Designing a Minibinder for a Methylobacterium Response Regulator

This site on a response regulator from Methylobacterium poses a mixed chemical problem. Valines and phenylalanines, which are costly to leave in water, share a surface with acidic and other polar groups, which are costly to bury without partners. A 76-residue minibinder has to accommodate both.

Target sequence: AARAAAILVVDDDAEVRHVTASFINGFGYDEIEASDGAAALALMEQRRFDLVVADLAMPGMTGVELAAEVRSRWSEVPVLILTGHAEAVEIPPDLPVLTKPFQSAELARRVSLLLGDAPGT

Starting binder sequence: MSIEDAADEIIELYINGDSIDAIDKLINFARENSDEDAEELIDLLYEKMKEAKKKYGPKGKKLLRFRYLIEMFFNR

This is the structural model for those sequences.
């Protein structure tokens, strides 16, 4: 039987993280939450994920730094960065970004695209 | 239960520190009801937040954060 994609949601803001995770769950994916980059990496060492969705502005390890670690150690796993308008200018252009505010439908489309889910397949 | 009752419950949950439960109630309402009813709920939440300082005093400051969350994810 096919399993739902597993998505890791990383954000140090518990309320924002919960909304993001709730949207992802509502799209039909499995989701796991992490409160910082170190916790995210520890989870990735324990289990497989199909996508990481990470906030940019986190204390300690930023979303860009997390994405670099994920690219280095789990090169097959894409990372989507969530960020505010002003911060988006400083993100490497090859890293997928979704700018806040966004609607749940836009998040769903970006996640589906990164997972390689072809519509109708 | 009325949309106003739902708004009151959501605000009470958020003010009292049960913020995850408050967020869940809002998300579930929006998923299970019409867009028009969800917009009415959001309008009621905004109106009740204006009154919150009178009712909750300093705890009402938490509702500034809640308003920001609603605007971020539900701004309709």
């Amino acid at each position: 039987a096919a399993r739902a994609a597993a998505i890791l949601v990383v954000d140090d803001d518990a309320e924002v993280r919960h909304v993001t995770a709730s949207f992802i769950n509502g799209f039909g994916y499995d989701e796991i939450e992490a409160s910082d980059g170190a916790a995210a990496l520890a989870l990735m060492e324990q289990r497989r994920f199909d996508l990481v969705v990470a906030d940019l502005a986190m204390p300690g390890m930023t979303g860009v730094e997390l994405a670099a670690e994920v690219r280095s150690r789990w090169s097959e796993v894409p990372v989507l960065i969530l960020t505010g308008h002003a911060e988006a200018v400083e993100i490497p252009p090859d890293l997928p970004v979704l700018t806040k505010p966004f609607q749940s439908a836009e998040l769903a489309r970006r996640v589906s695209l990164l997972l390689g889910d072809a519509p109708g397949t | 239960m009325s949309i106003e009752d739902a708004a009151d419950e959501i605000i009470e949950l958020y003010i009292n520190g049960d913020s995850i439960d408050a967020i869940d109630k809002l998300i579930n309402f929006a998923r299970e009801n019409s867009d028009e009813d969800a917009e009415e709920l959001i309008d009621l939440l905004y109106e009740k937040m204006k009154e919150a300082k009178k009712k909750y005093g300093p705890k009402g400051k938490k509702l500034l954060r809640f308003r920001y969350l609603i605007e971020m994810f539900f701004n309709r």

Every structure and outcome here is computed, and nothing has been measured. Each round makes substitutions in the binder and compares the result with the baseline, the best design so far.

Round 1. Problem: Binder I23, in helix 2, packs against target E15, H18 and V19. Is the I23->Q variant predicted to enhance binding? Solution: No, predicted binding falls. The variant cannot be placed reliably on the target. A polar amide is probably a poor replacement for hydrocarbon beside target V19.

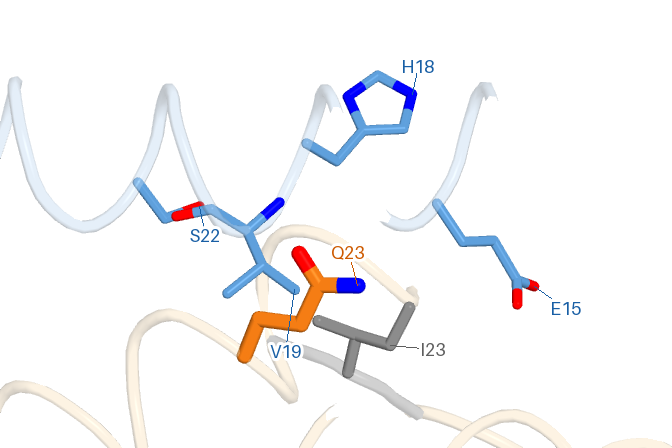
Binder I23->Q beside target E15, H18, V19 and S22, with the old side chain gray, the new one orange and target residues blue. Here and below, any dashes link polar atoms that lie close in one sampled model; the description keeps to bonds found in a majority of the models.

Round 2. Problem: Binder Y14, in helix 1, hydrogen-bonds to and packs against target E15, while binder F74, in a loop, has no steady contact. Does Y14->L + F74->Y leave predicted binding intact? Solution: Yes, it is about the same, and the baseline stays. The modelled arrangement is uncertain, so contacts cannot explain the tie.

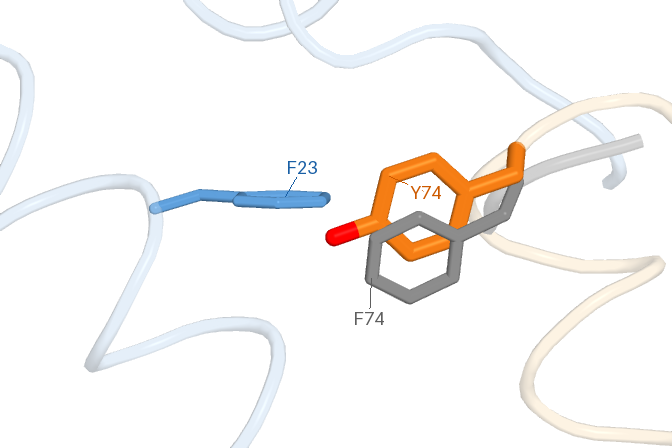
Binder F74->Y beside target F23.

Round 3. Problem: Binder N75, in the loop after helix 4, only grazes target Q103. Is N75->P a help, a hindrance or neither for predicted binding? Solution: A large help, and it joins the baseline. P75 packs against target P101, F102 and Q103, and its backbone hydrogen-bonds to Q103. Proline's ring probably steadies the binder's tail while offering a nonpolar surface to the target loop.

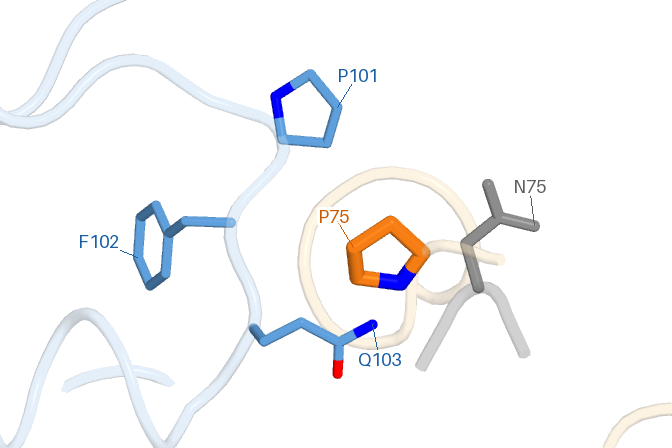
Binder N75->P beside target P101, F102 and Q103.

Round 4. Problem: Binder Y14 still hydrogen-bonds to and rests on target E15. Would the Y14->M variant bind more weakly or more strongly than the baseline? Solution: More weakly, by prediction. M14 hardly reaches E15, although binder F73 gains contact with target K100. Losing the hydroxyl may matter, but leucine also lacks it and tied in round 2, with a second substitution and an earlier baseline.

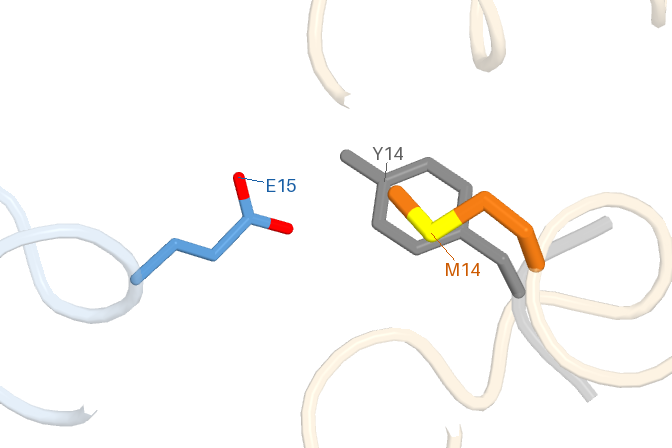
Binder Y14->M beside target E15.

Round 5. Problem: Binder F73, in helix 4, packs against target V16, V19, F23 and F102, and binder F74 now rests on target F23. Should F73->W + F74->W be a priority to make? Solution: No, predicted binding falls sharply. No dependable complex emerges. The larger rings may crowd this patch, though neither substitution can be blamed alone.

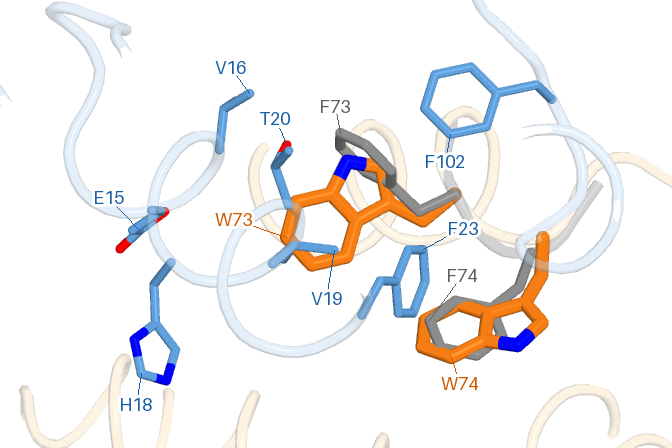
Binder F73->W + F74->W, overlaid on the earlier pose, with target E15, V16, H18, V19, T20, F23 and F102.

Round 6. Problem: Binder L69, in helix 4, lies against target E15 and V16. Is the L69->F variant expected to enhance binding? Solution: No, it greatly reduces predicted binding. The binder's position becomes uncertain. Phenylalanine is still nonpolar, so its bulk or flat shape is the likely difficulty.

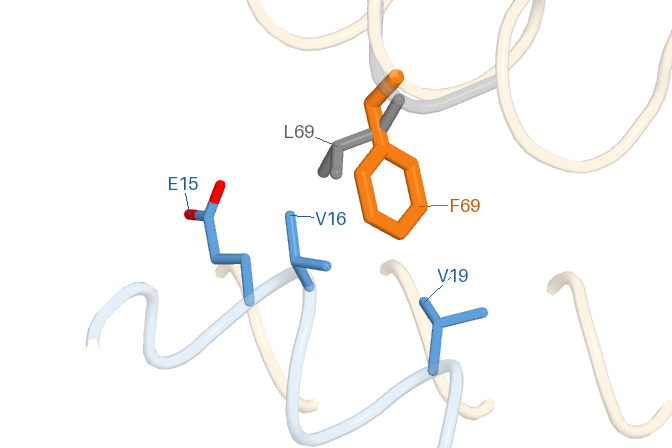
Binder L69->F beside target E15, V16 and V19.

Round 7. Problem: Binder I20, in helix 2, packs against target H18. Does I20->K leave predicted binding intact? Solution: Yes, and it improves it, so K20 enters the baseline. Lysine keeps the H18 contact. Binder D24 gains a hydrogen bond to target S22, binder R31 meets target G26, and binder F73 meets target K100. Lysine may suit a partly exposed position, packing with its carbon chain while its charge stays in water.

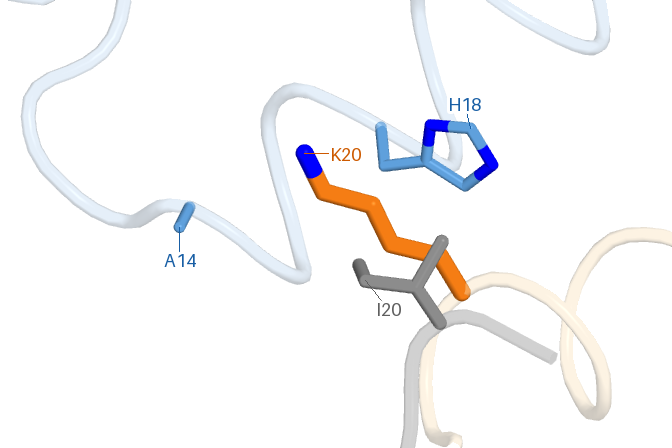
Binder I20->K beside target A14 and H18.

Round 8. Problem: Binder I23 covers target E15, H18 and V19, and binder F74 touches target F23. What is the predicted verdict on I23->K + F74->M: help, hindrance or neither? Solution: A large hindrance. The variant finds no trustworthy placement. Burying a charge near target V19 and removing an aromatic contact could each contribute.

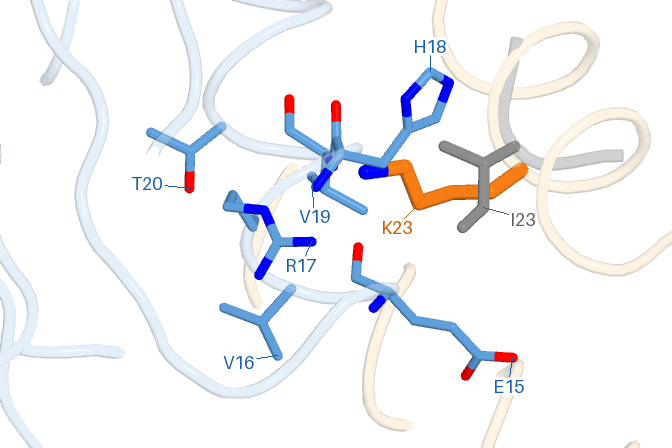
Binder I23->K, overlaid on the earlier pose, with target E15, V16, R17, H18, V19 and T20.

Round 9. Problem: The loop residue F74 of the binder packs against target F23. Would the F74->L variant be a weaker or a stronger binder? Solution: Much weaker, the prediction says. L74 still packs against F23, and binder I27 gains contact with target S22, so the contacts do not explain the drop. A flat ring may fit here in a way leucine cannot.

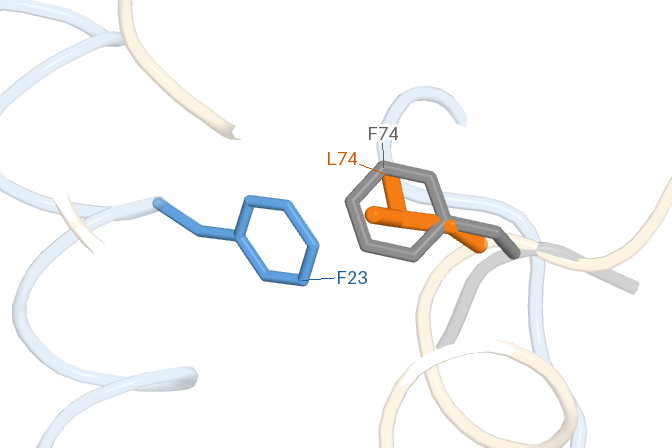
Binder F74->L beside target F23.

Round 10. Problem: Binder R31, in helix 2, touches target G26. Binder M72, in helix 4, packs against target P101 and shares a backbone hydrogen bond with target F102. Does R31->P + M72->Q deserve priority? Solution: No, expected binding falls. P31 has no lasting contact, while Q72 keeps the backbone bond and packs against target K100 instead. Proline may disturb the helix, or glutamine may be too polar; the pair cannot be separated.

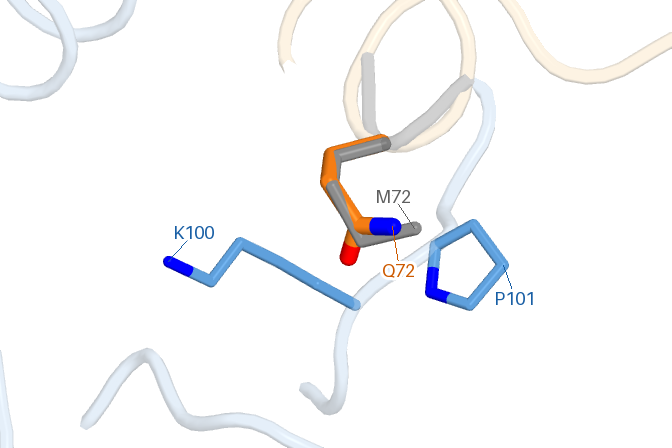
Binder M72->Q beside target K100 and P101.

Round 11. Problem: Binder I23 sits against target E15, H18 and V19. Does the I23->H variant enhance modelled binding? Solution: No, it reduces it. H23 hydrogen-bonds to E15 and packs against E15 and V19, but leaves H18. Binder S19 loses its hydrogen bond and packing with E15, and binder F73 loses target K100. The new bond seems only to replace another, at the cost of isoleucine's nonpolar fit.

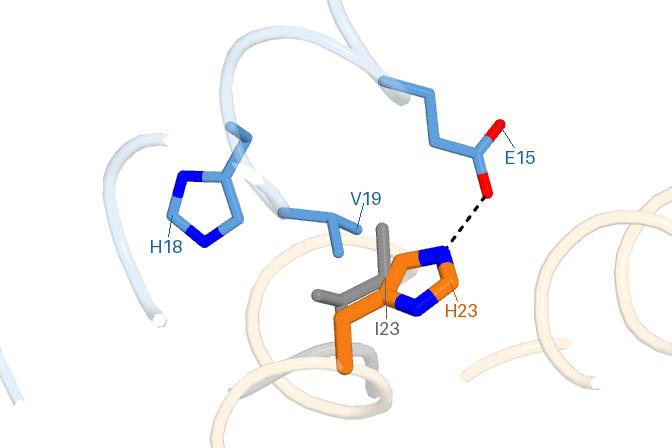
Binder I23->H beside target E15, H18 and V19.

Round 12. Problem: In helix 4, binder R65 forms salt bridges with target D13 and E15, while binder Y68 has no consistent contact. Is binding expected to survive R65->K + Y68->W? Solution: Yes, predicted binding improves, and both enter the baseline. K65 keeps the salt bridges and adds packing against E15, while W68 reaches target V16. Extra buried surface with the charge pairing preserved is a plausible reason, though neither substitution is tested alone.

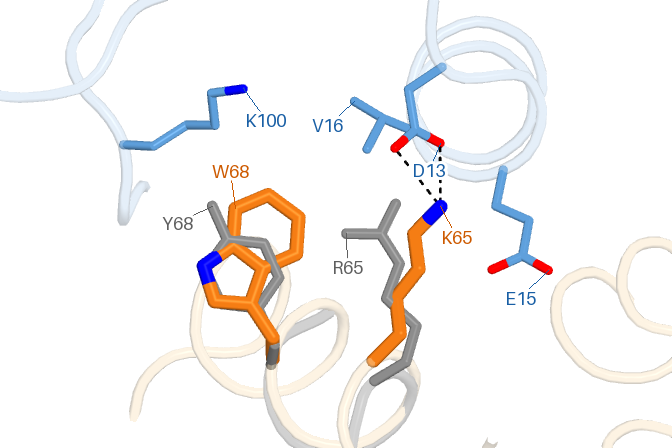
Binder R65->K + Y68->W beside target D13, E15, V16 and K100.

Round 13. Problem: Binder F73 contacts target V16, V19, F23, K100 and F102. Is F73->V predicted to help, hinder or do neither? Solution: It hinders greatly. V73 merely brushes target V19 and F23. Binder W68 gains target K100 and P101, and binder M72 trades K100 for V19. Binder I27 loses V19, and binder D24 loses its bond to target S22. Valine seems too small to fill the space, leaving the interface to rearrange.

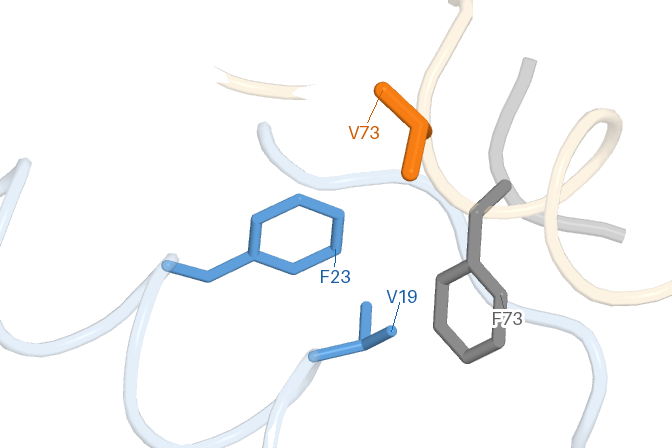
Binder F73->V beside target V19 and F23, with the old binder overlaid on the new pose.

Round 14. Problem: Binder F74 leans on target F23. Would the F74->I variant bind more weakly or more tightly? Solution: Far more weakly, in the model. I74 scarcely meets F23, and binder P75 loses its packing against target P101 and F102 and its bond to target Q103. With leucine also faring badly, the aromatic ring appears important, perhaps partly for positioning the tail.

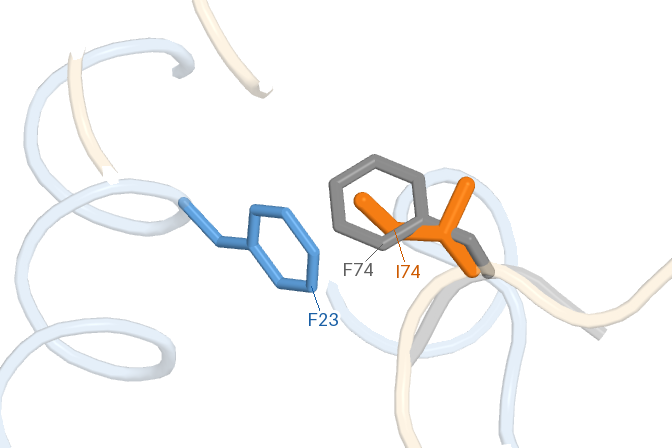
Binder F74->I beside target F23.

Round 15. Problem: Binder R31 now only skims target S22 and G26. Should R31->K be prioritized? Solution: There is no particular reason, since predicted binding is about unchanged, and the baseline keeps arginine. K31 grazes G26, and binder D24 loses its bond to S22. Both that bond and this edge contact seem to contribute little.

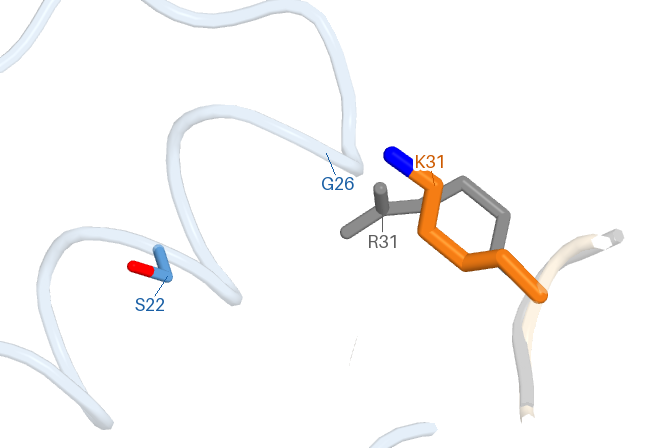
Binder R31->K beside target S22 and G26.

Round 16. Problem: Binder L69 packs against target V16. Is the L69->T variant predicted to enhance binding? Solution: No, predicted binding drops steeply. T69 makes only glancing contact with target E15 and V19, and the hydrogen bonds from binder S19 to target E15 and binder D24 to target S22 disappear. Threonine is probably too short and polar to cover V16, and it favors helices less than leucine does.

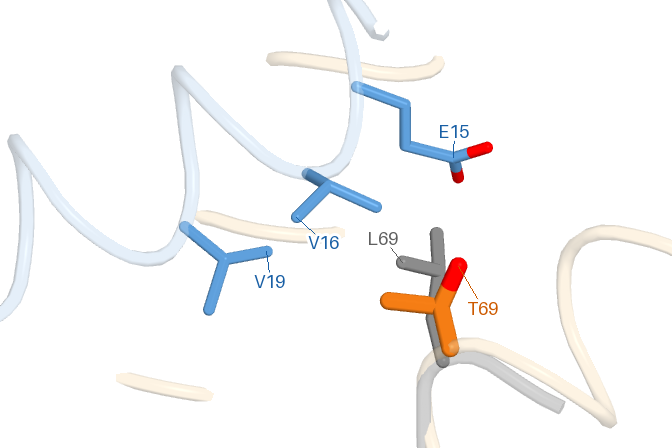
Binder L69->T beside target E15, V16 and V19.

Round 17. Problem: Binder L69 remains in contact with target V16. Does L69->Q leave expected binding intact? Solution: No, it severely impairs it. The modelled complex is unreliable. Together with phenylalanine and threonine, glutamine suggests that this position needs both leucine's shape and its nonpolar character.

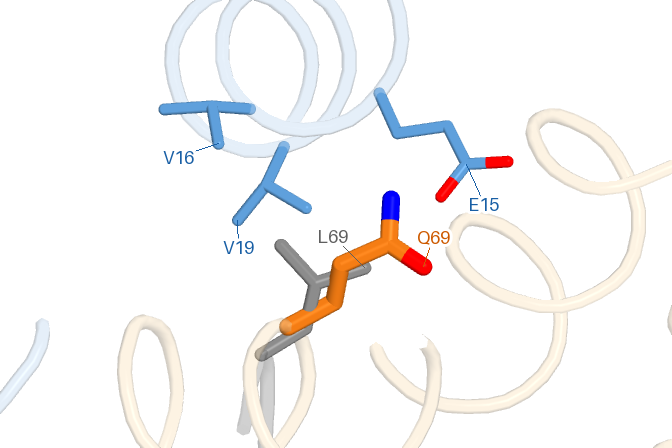
Binder L69->Q, overlaid on the earlier pose, with target E15, V16 and V19.

The best design is that of round 12, carrying I20->K + R65->K + Y68->W + N75->P. It is predicted to bind far better than the start, with a confidently modelled interface.

Final binder sequence: MSIEDAADEIIELYINGDSKDAIDKLINFARENSDEDAEELIDLLYEKMKEAKKKYGPKGKKLLKFRWLIEMFFPR

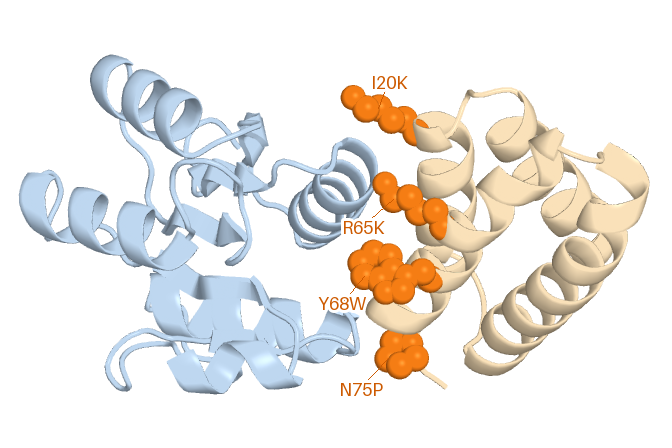
The final complex, with the target pale blue, the binder pale orange and side chains that differ from the start as orange spheres.

The predictions favor a closely fitted nonpolar center. Binder I23, L69 and F73 cover target V16 and V19, binder F74 lays an aromatic ring on target F23, and binder P75 rests on the target's loop from P101 to Q103. Around that center, they favor lysine at binder position 20 beside target H18, and the pairing of binder K65, at target D13 and E15, with binder W68, at target V16. Binder Y14 and S19 supply hydrogen bonds to target E15, while binder position 31 accepts arginine or lysine.

The predictions argue against polar side chains at binder positions 23 and 69, a bulky ring at 69, methionine at 14, shrinking F73, enlarging F73 and F74 together, and replacing F74 with a branched aliphatic residue.